User: How can a small helical binder grip a site where hydrophobic side chains lie among charged groups and exposed loop backbone? The target is a Tex-like protein from Strongyloidea, possibly just one domain of it.

Target: MHEEKWLLDCTLEDVLTDEVSIPHRVASKLVKLFAEGNEVAYIARYRADAHEGMSCDQIRHSFKVFNETKELNKKVEKAIANVTTKIKSEPDLKLAVERLKSSREIADINEITQLYASARKTKASIARELGLEEVAQGILEGKSFKLEQFAGSKPELKNLKIVEQHVANAMADLLNKMQETQDAVRRM

Starting binder: MSEEEIKKIIEMVMRLILENADDEEKLIQLVRILIKLQKLRESGDSEGSEEEFEKLVEEVKKFLES

The predicted pose of the binder on its target:
């Protein structure tokens, strides 16, 4: 049996108590029975000591909430792993992890993802203002460029590495836009 | 090296760029590889092109393995 890491800052019992409007003691017993693999029909028929008079439909709803919350926790685990490899600032990483653990639905995870995606778009906007978006687009289209020619051309472009960083930021944003367009077309 | 081989590696690098957009050091390295690949594609089968292509493929493989 695989023991799952619980990363959400709420418990399954609290979620069931709130979502199904049942006493915490009942939620606690149901969580244990669901975790043990007991079927809804079995609990409904043979475990009235645990559910204290819930209908089969109420128990089924509780099982759905139980599974959805576990799936949310798995998505939070993946999101934390992702931001840990990508956010370099320790204070920013800590904040992102804390916000992810506070998630109650998938949209909360997406909101946090959008925050650091917005930072990437800001970097791409800077590169565009410096005239490097066309260079990035050209490289993607198969044109060759000597990026050295841009080093020293502006006060903001002091050396090759800075030019490369701006081109890279613009390129990542362009590729992201291309991926979103392809995904939208495939859904149609 | 064929046009089809270079194109496949370029597409792989583009995917890696998208996947590593938030890692500045990896992103610069991948963009450098892409620029070199586009230059090889434009130059065709000049002397030394095959050796440079093989080196770039090895660099890409290291990203996939790490």
């Amino acid at each position: 049996m695989h023991e799952e890491k619980w990363l959400l800052d709420c418990t399954l019992e609290d979620v069931l108590t709130d979502e199904v409007s049942i006493p915490h003691r009942v939620a606690s017993k149901l969580v244990k029975l669901f975790a043990e693999g007991n079927e809804v029909a079995y609990i409904a028929r043979y475990r009235a000591d645990a559910h204290e008079g819930m209908s089969c439909d109420q128990i089924r709803h509780s099982f759905k909430v139980f599974n959805e919350t576990k799936e949310l926790n798995k998505k939070v685990e993946k999101a934390i792993a992702n931001v840990t490899t990508k956010i370099k600032s320790e204070p920013d990483l800590k904040l992102a992890v804390e916000r992810l653990k506070s998630s109650r639905e998938i949209a909360d995870i997406n909101e946090i993802t959008q925050l650091y995606a917005s930072a990437r778009k800001t970097k791409a906007s800077i590169a565009r203002e410096l005239g490097l978006e066309e260079v990035a687009q050209g490289i993607l289209e198969g044109k060759s460029f000597k990026l050295e020619q841009f080093a020293g051309s502006k006060p903001e472009l002091k050396n090759l590495k800075i030019v490369e960083q701006h081109v890279a930021n613009a390129m990542a944003d362009l590729l992201n836009k291309m991926q979103e367009t392809q995904d939208a077309v495939r859904r149609m | 090296m064929s046009e089809e081989e270079i194109k496949k590696i370029i597409e792989m690098v583009m995917r890696l760029i998208l996947e590593n957009a938030d890692d500045e050091e990896k992103l610069i390295q991948l963009v450098r590889i892409l620029i070199k690949l586009q230059k090889l594609r434009e130059s065709g089968d000049s002397e030394g092109s095959e050796e440079e292509f093989e080196k770039l493929v090895e660099e890409v493989k290291k990203f996939l393995e790490s």

Expert: It has to cover the greasy surface while giving partners to the polar groups it buries. All structures and binding effects here are computed predictions, and none is a laboratory measurement.

The binder has 66 residues, so higher numbers always belong to the target. Its first helix lays Met14, Ile17 and Leu18 around the target's Leu175. Its second runs past Ala168, Met171 and Ile139 to the loop from Gly142 to Phe145. This design is the first baseline.

User: Are I17L, E24K and E42Q together expected to enhance or reduce affinity?

Expert: They are expected to reduce it greatly, and no reliable bound structure emerges. In the baseline, Ile17 rests on the target's Ala172 and Leu175, Glu24 pairs with Lys123, and Glu42 hydrogen-bonds to Ser144. Lysine at 24 would face a like charge, a plausible but unproven cause.

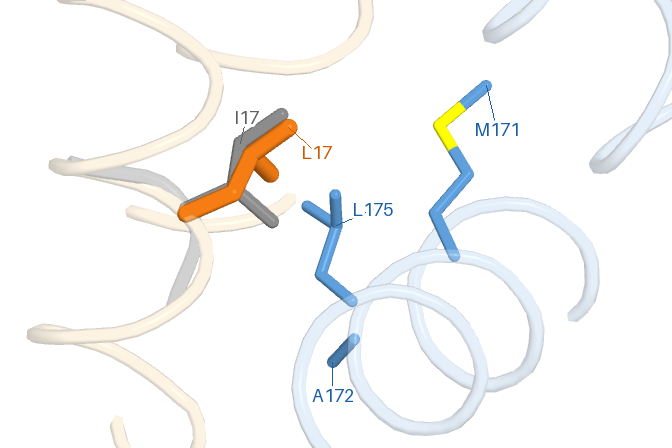
I17L beside the target's Met171, Ala172 and Leu175, with the old side chain gray, the new one orange and target residues blue. Only one of the repeated predictions is pictured each time, with dashes for its possible hydrogen bonds; the text follows the consensus of the predictions, so the two can differ.

User: Do L18P, A21V, L27Y and L34P undermine what the baseline does well?

Expert: Yes, predicted binding falls steeply, with no trustworthy placement. Leu18 meets the target's Asn176 and Gln179, Leu27 meets Ala168, and Leu34 covers Ile139 and Met171, while Ala21 only grazes the surface. Proline lacks a backbone NH, so putting one in each helix probably disrupts both.

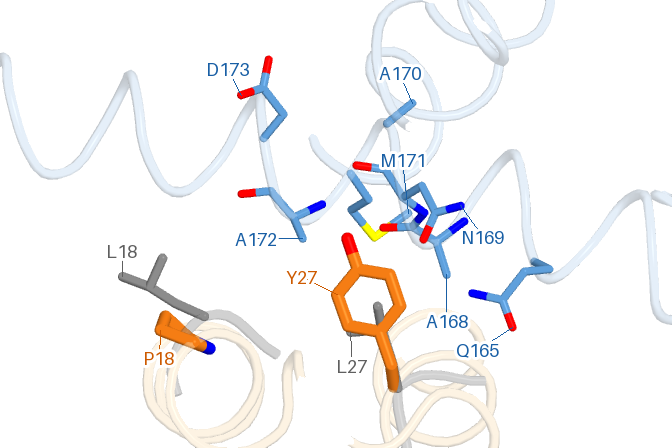
L27Y and L18P, with the variant overlaid on the earlier pose, and target residues including Ala168, Asn169 and Ala172.

User: Are E24D, L34F, I35A and K39E tolerated without loss of affinity?

Expert: No, a large loss is predicted. Phe34 reaches the target's Leu140, but the binder's Met14 loses it, suggesting crowding. Ala35 gives up isoleucine's contacts with Ile139 and Leu147, and Asp24 lacks the Lys123 salt bridge. Position 39 stays marginal.

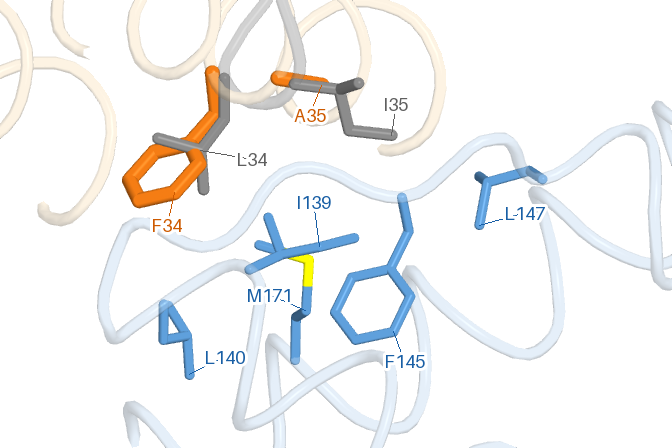
L34F and I35A near the target's Ile139, Leu140, Leu147 and Met171.

User: Explain what A21Q, E24D and I35N do to binding.

Expert: They enhance predicted binding, and this variant becomes the baseline. Gln21 reaches farther than alanine and hydrogen-bonds to the target's Asn176. Asp24 trades the Lys123 salt bridge for a hydrogen bond to Gln165. Asn35 leaves Leu147 but keeps Ile139, meets Ser144 and bonds to the backbone of Phe145. Amides seem suited to these polar edges, though no replacement can take sole credit.

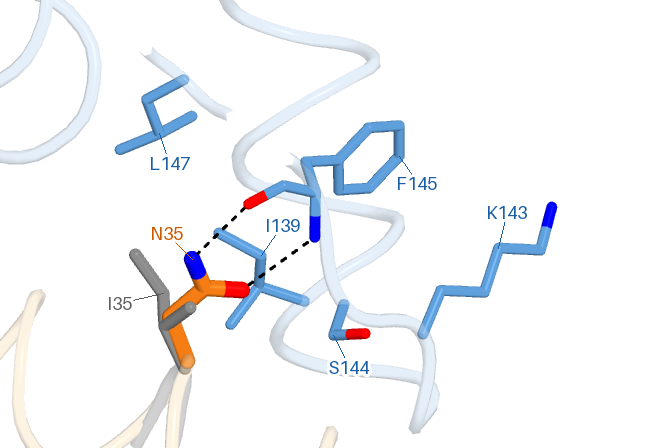
I35N beside the target's Ile139, Ser144, Phe145 and Leu147.

User: Assume I17L, D22E, N35S and Q38K are introduced. Is binding predicted to drop?

Expert: Yes, sharply, and the complex cannot be modelled with confidence. The baseline's Asn35 and Gln38 bond to the target's backbone at Phe145 and Ile139, which shorter serine and charged lysine may not reproduce. Asp22 only touches Lys88. I17L is again part of a collapse, but never appears alone.

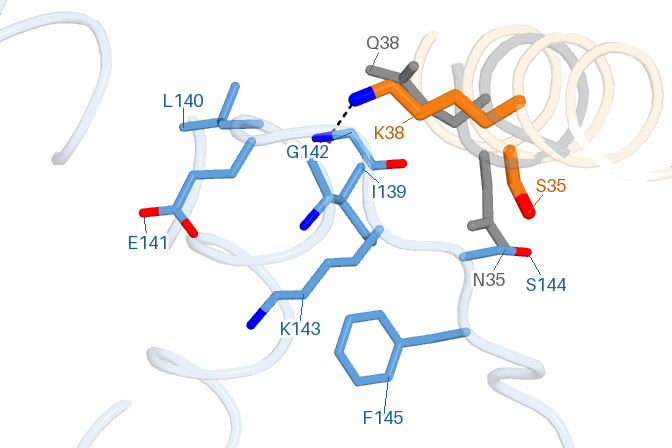
Q38K and N35S near the target's Ile139 through Phe145.

User: Is the variant with I28V, N35Y, Q38H and E42M predicted to strengthen or weaken binding?

Expert: It is predicted to weaken it greatly. Tyr35 and His38 keep their backbone hydrogen bonds but lose touch with the target's Ser144. Met42 forfeits glutamate's bonds to that serine, and Val28 no longer reaches Lys161. The looser hold on the loop may explain the decline.

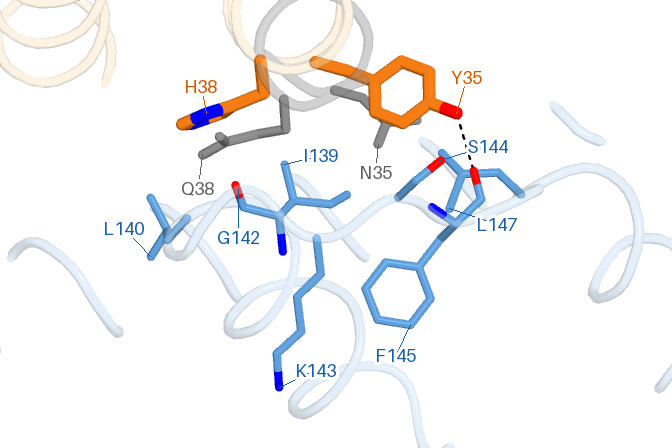
N35Y and Q38H near the target's Ile139, Gly142, Ser144 and Phe145.

User: Would L18M, K39L and E42D be expected to raise or lower affinity?

Expert: They are expected to lower it. Met18 keeps the target's Leu175 but loses Asn176, and position 39 remains peripheral. Asp42 has glutamate's charge yet only skims the loop, losing Lys143 and the Ser144 hydrogen bonds, presumably because it is shorter.

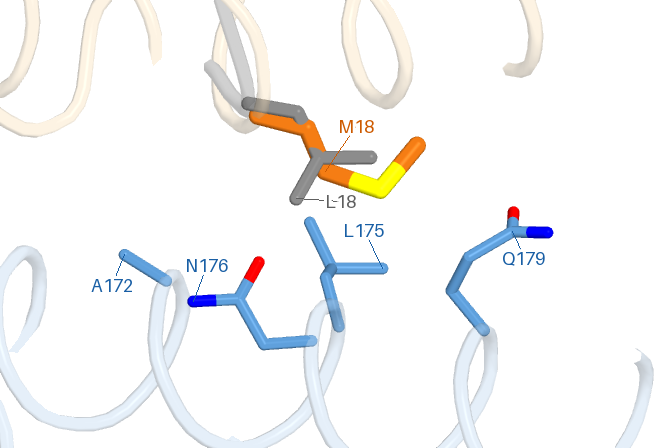
L18M near the target's Ala172, Leu175, Asn176 and Gln179.

User: Do E19D, Q21Y and E42L undercut the baseline?

Expert: No, predicted binding keeps pace, and the baseline stays. Asp19 loses a backbone hydrogen bond to the target's Lys88. Tyr21 gives up the Asn176 bond but lies against Arg120, bonding to it through its own backbone. Leu42 retains only Lys143, while the binder's Asn35 and Arg41 form new bonds to the loop, possibly compensating.

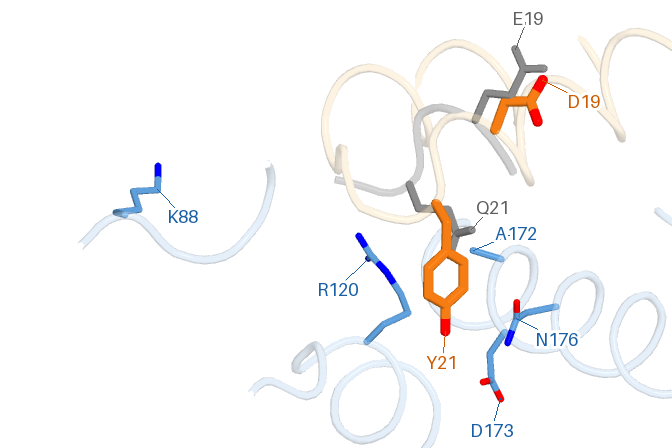
Q21Y and E19D near the target's Lys88, Arg120, Ala172 and Asn176.

User: Can the binder take M14I, R32N and L34W without losing affinity?

Expert: No, the predicted loss is large. Ile14 loses the target's Leu140, and Asn32 reduces the Glu164 salt bridge to a hydrogen bond. Trp34 adds Leu140 and Leu175, but the binder's Gln38 eases away from Ile139. As with phenylalanine, a ring at 34 may crowd its neighbours.

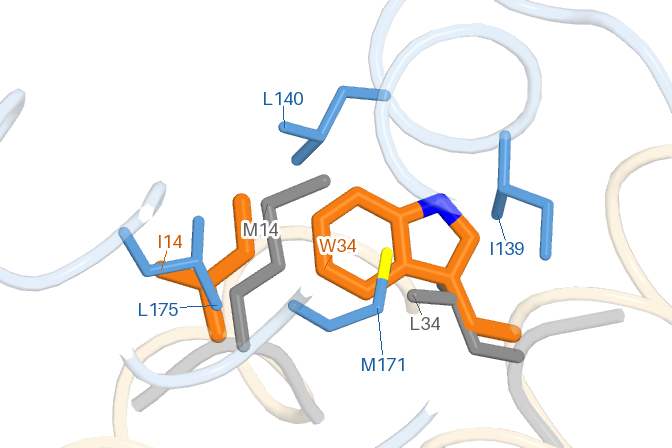
L34W and M14I beside the target's Ile139, Leu140, Met171 and Leu175.

User: What do E19Q, N20F, I28V and V31M do to binding?

Expert: They improve predicted binding, and all carry forward into the new baseline. Valine at 31 touches the target's Ala168 and Met171, whereas long, flexible methionine also reaches Leu147, Glu164 and Val167. Gln19 and Phe20 make no lasting contact, and Val28 drops Lys161. Elsewhere, Ile17 gains Met171 and Gln21 bonds to Arg120. Better filling by Met31 is the likeliest explanation, though it is not isolated.

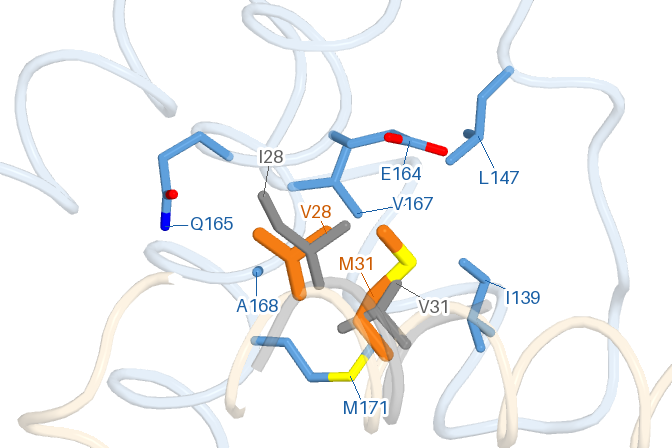
V31M and I28V near the target's Leu147, Glu164, Val167, Ala168 and Met171.

User: Suppose Q21V, D22W, Q38W and E42T go in. Does predicted binding fall?

Expert: Yes, a long way. Val21 cannot make glutamine's hydrogen bonds to the target's Arg120 and Asn176. Trp22 exchanges an Arg120 salt bridge for contact with Tyr116 and Ala119. Trp38 keeps the Ile139 bond but loses Lys143, and Thr42 disengages. Polar anchoring thins at both ends, which probably outweighs the added bulk.

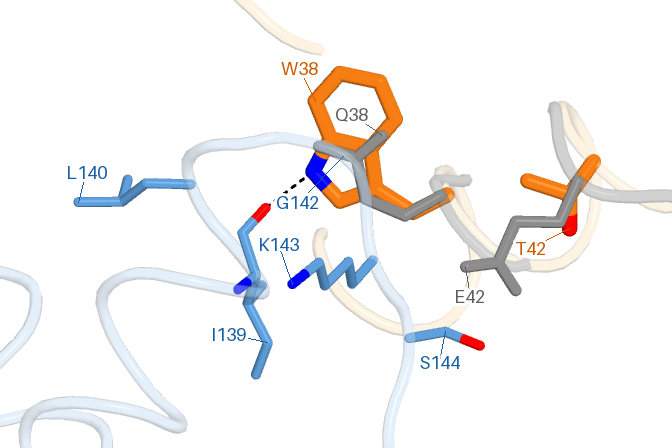
Q38W and E42T near the target's Ile139, Gly142, Lys143 and Ser144.

User: Are Q21W, L27Y, K39S and R41L predicted to tighten or loosen binding?

Expert: They are predicted to loosen it severely. Trp21 loses glutamine's hydrogen bonds and only brushes the target's Arg120, whose salt bridge with the binder's Asp22 also goes. Tyr27 bonds to Asn169 but loses Ala172, so leucine may fit this alanine-lined surface better. Positions 39 and 41 have little contact to lose.

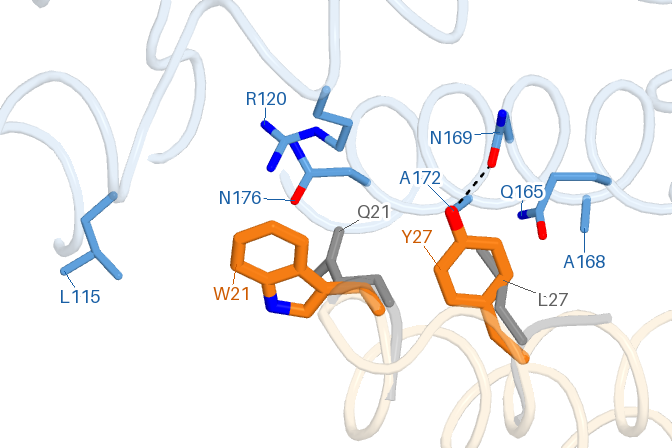
Q21W and L27Y near the target's Arg120, Ala168, Asn169, Ala172 and Asn176.

User: Are D22F, V28I and E42Q expected to enhance or reduce affinity?

Expert: They are expected to do neither, so the baseline stands. Phe22 swaps the salt bridge for contact with the target's Lys86, Ile87 and Tyr116. Ile28 regains Lys161. Gln42 keeps a bond to Ser144 and adds one to the backbone of Gly142, suggesting that charge is dispensable there.

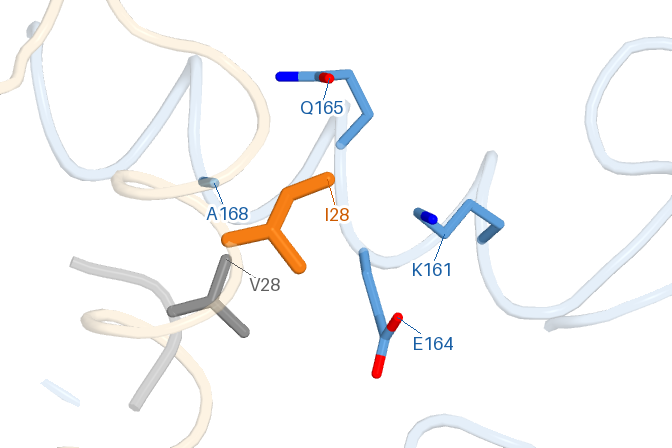
V28I beside the target's Lys161, Glu164, Gln165 and Ala168.

User: Do M14F, D24S and M31R undermine the baseline?

Expert: Yes, predicted binding collapses, leaving no dependable pose. Arginine at 31 would push a charge into the largely hydrophobic patch around the target's Val167 and Met171. Phe14 may crowd Leu140 and Leu175, and serine cannot form the Lys123 salt bridge that Asp24 makes in this baseline. Any of these could contribute.

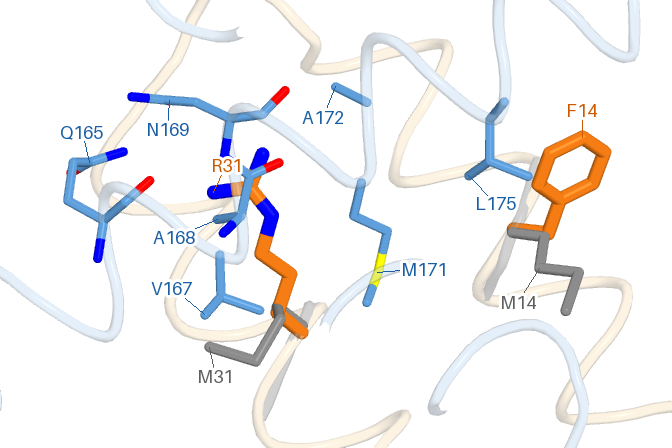
M31R and M14F, with the variant overlaid on the earlier pose, near the target's Val167, Ala168, Met171 and Leu175.

User: Is affinity preserved with I17E, D22K, K39R and E42D?

Expert: No, it is predicted to fall heavily. Glu17 largely abandons isoleucine's contacts with the target's Met171, Ala172 and Leu175, a poor setting for a carboxylate. Lys22 cannot pair with Arg120, and Asp42 keeps only a Ser144 bond. Arg39 gains a salt bridge to Glu148, evidently too little to compensate.

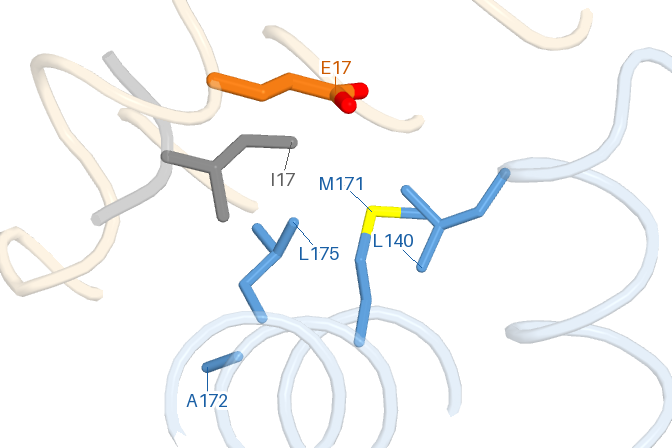
I17E near the target's Leu140, Met171, Ala172 and Leu175.

User: Explain the effect of Q21E, R32Y, Q38R and K39Y.

Expert: They impair predicted binding. Glu21 keeps the bond to the target's Asn176 and pairs with Arg120, but Asp22 loses that pairing. Arg38 bonds to the backbone of Ile139 and Leu140, and Tyr39 stays marginal. The clearest cost appears to be Tyr32, which gives up arginine's contact and salt bridge with Glu164.

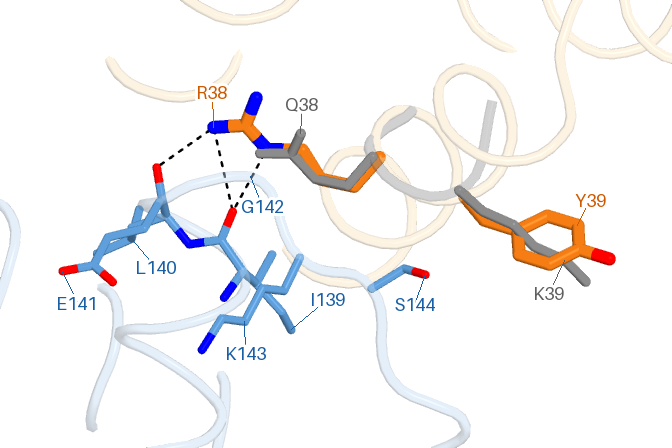
Q38R and K39Y near the target's Ile139 through Ser144.

User: With I17H, D24S, V28A and N35T, is binding predicted to drop?

Expert: Yes, substantially. His17 loses the target's Ala172, and Ser24 trades the Lys123 salt bridge for a bond to Asn169. Ala28 keeps valine's partners. Thr35 loses Ser144 and the Phe145 backbone bond, and the binder's Gln38 also loosens, suggesting that asparagine helps seat this end of the helix.

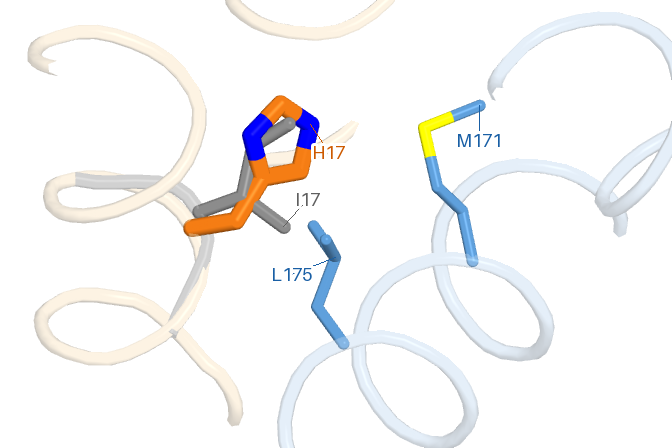
I17H beside the target's Met171 and Leu175, with the old binder overlaid on the new pose.

User: Are M14L, K39F and R41K predicted to strengthen or weaken binding?

Expert: Neither, as predicted binding stays about level and the baseline is kept. Leu14 holds the target's Leu175 but loses Leu140, Phe39 settles against Ser144, and Lys41 remains marginal. The Asp22 salt bridge and Ile17's contact with Met171 also disappear, and the contacts do not explain why this costs so little.

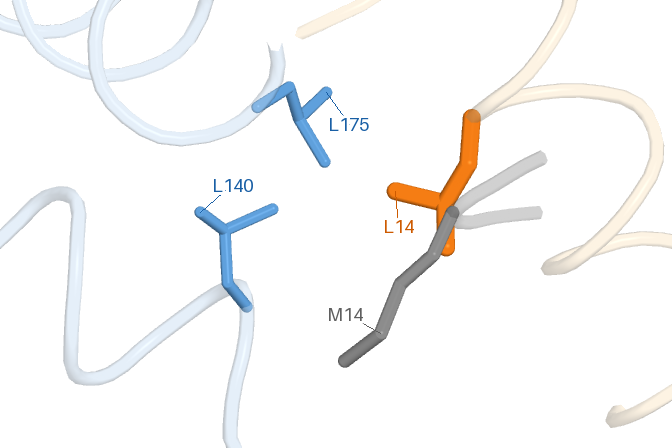
M14L beside the target's Leu140 and Leu175.

User: Which design comes out best overall?

Expert: The one carrying A21Q, E24D and I35N together with E19Q, N20F, I28V and V31M. It is predicted to bind far better than the starting design, with a confidently modelled interface.

Its sequence: MSEEEIKKIIEMVMRLILQFQDDDEKLVQLMRILNKLQKLRESGDSEGSEEEFEKLVEEVKKFLES

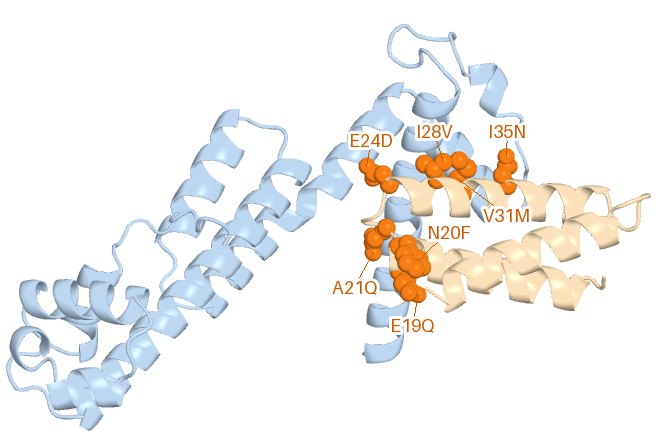
The whole final complex, with the target pale blue, the binder pale orange and side chains that differ from the start as orange spheres.

User: What does this target want from a binder?

Expert: The predictions favor a nonaromatic hydrophobic centre with polar anchors around it, although grouped replacements make each preference an inference. Ile17, Leu18, Leu27, Met31, Leu34 and methionine or leucine at 14 cover the target's surface around Ile139, Ala168, Met171 and Leu175. Valine or isoleucine serves at 28.

At the edges, they favor Gln21 toward Arg120 and Asn176, Asp24 near Lys123 and Gln165, and Arg32 opposite Glu164. Asn35 and Gln38 bond to the target's backbone, with glutamate or glutamine at 42 reaching Ser144. Positions 19, 22, 39 and 41 appear more forgiving.

The predictions argue against helical prolines, charges at 17 or 31, rings at 27 or 34, and shortened side chains at 35 or 42. Even leucine at 17 deserves caution.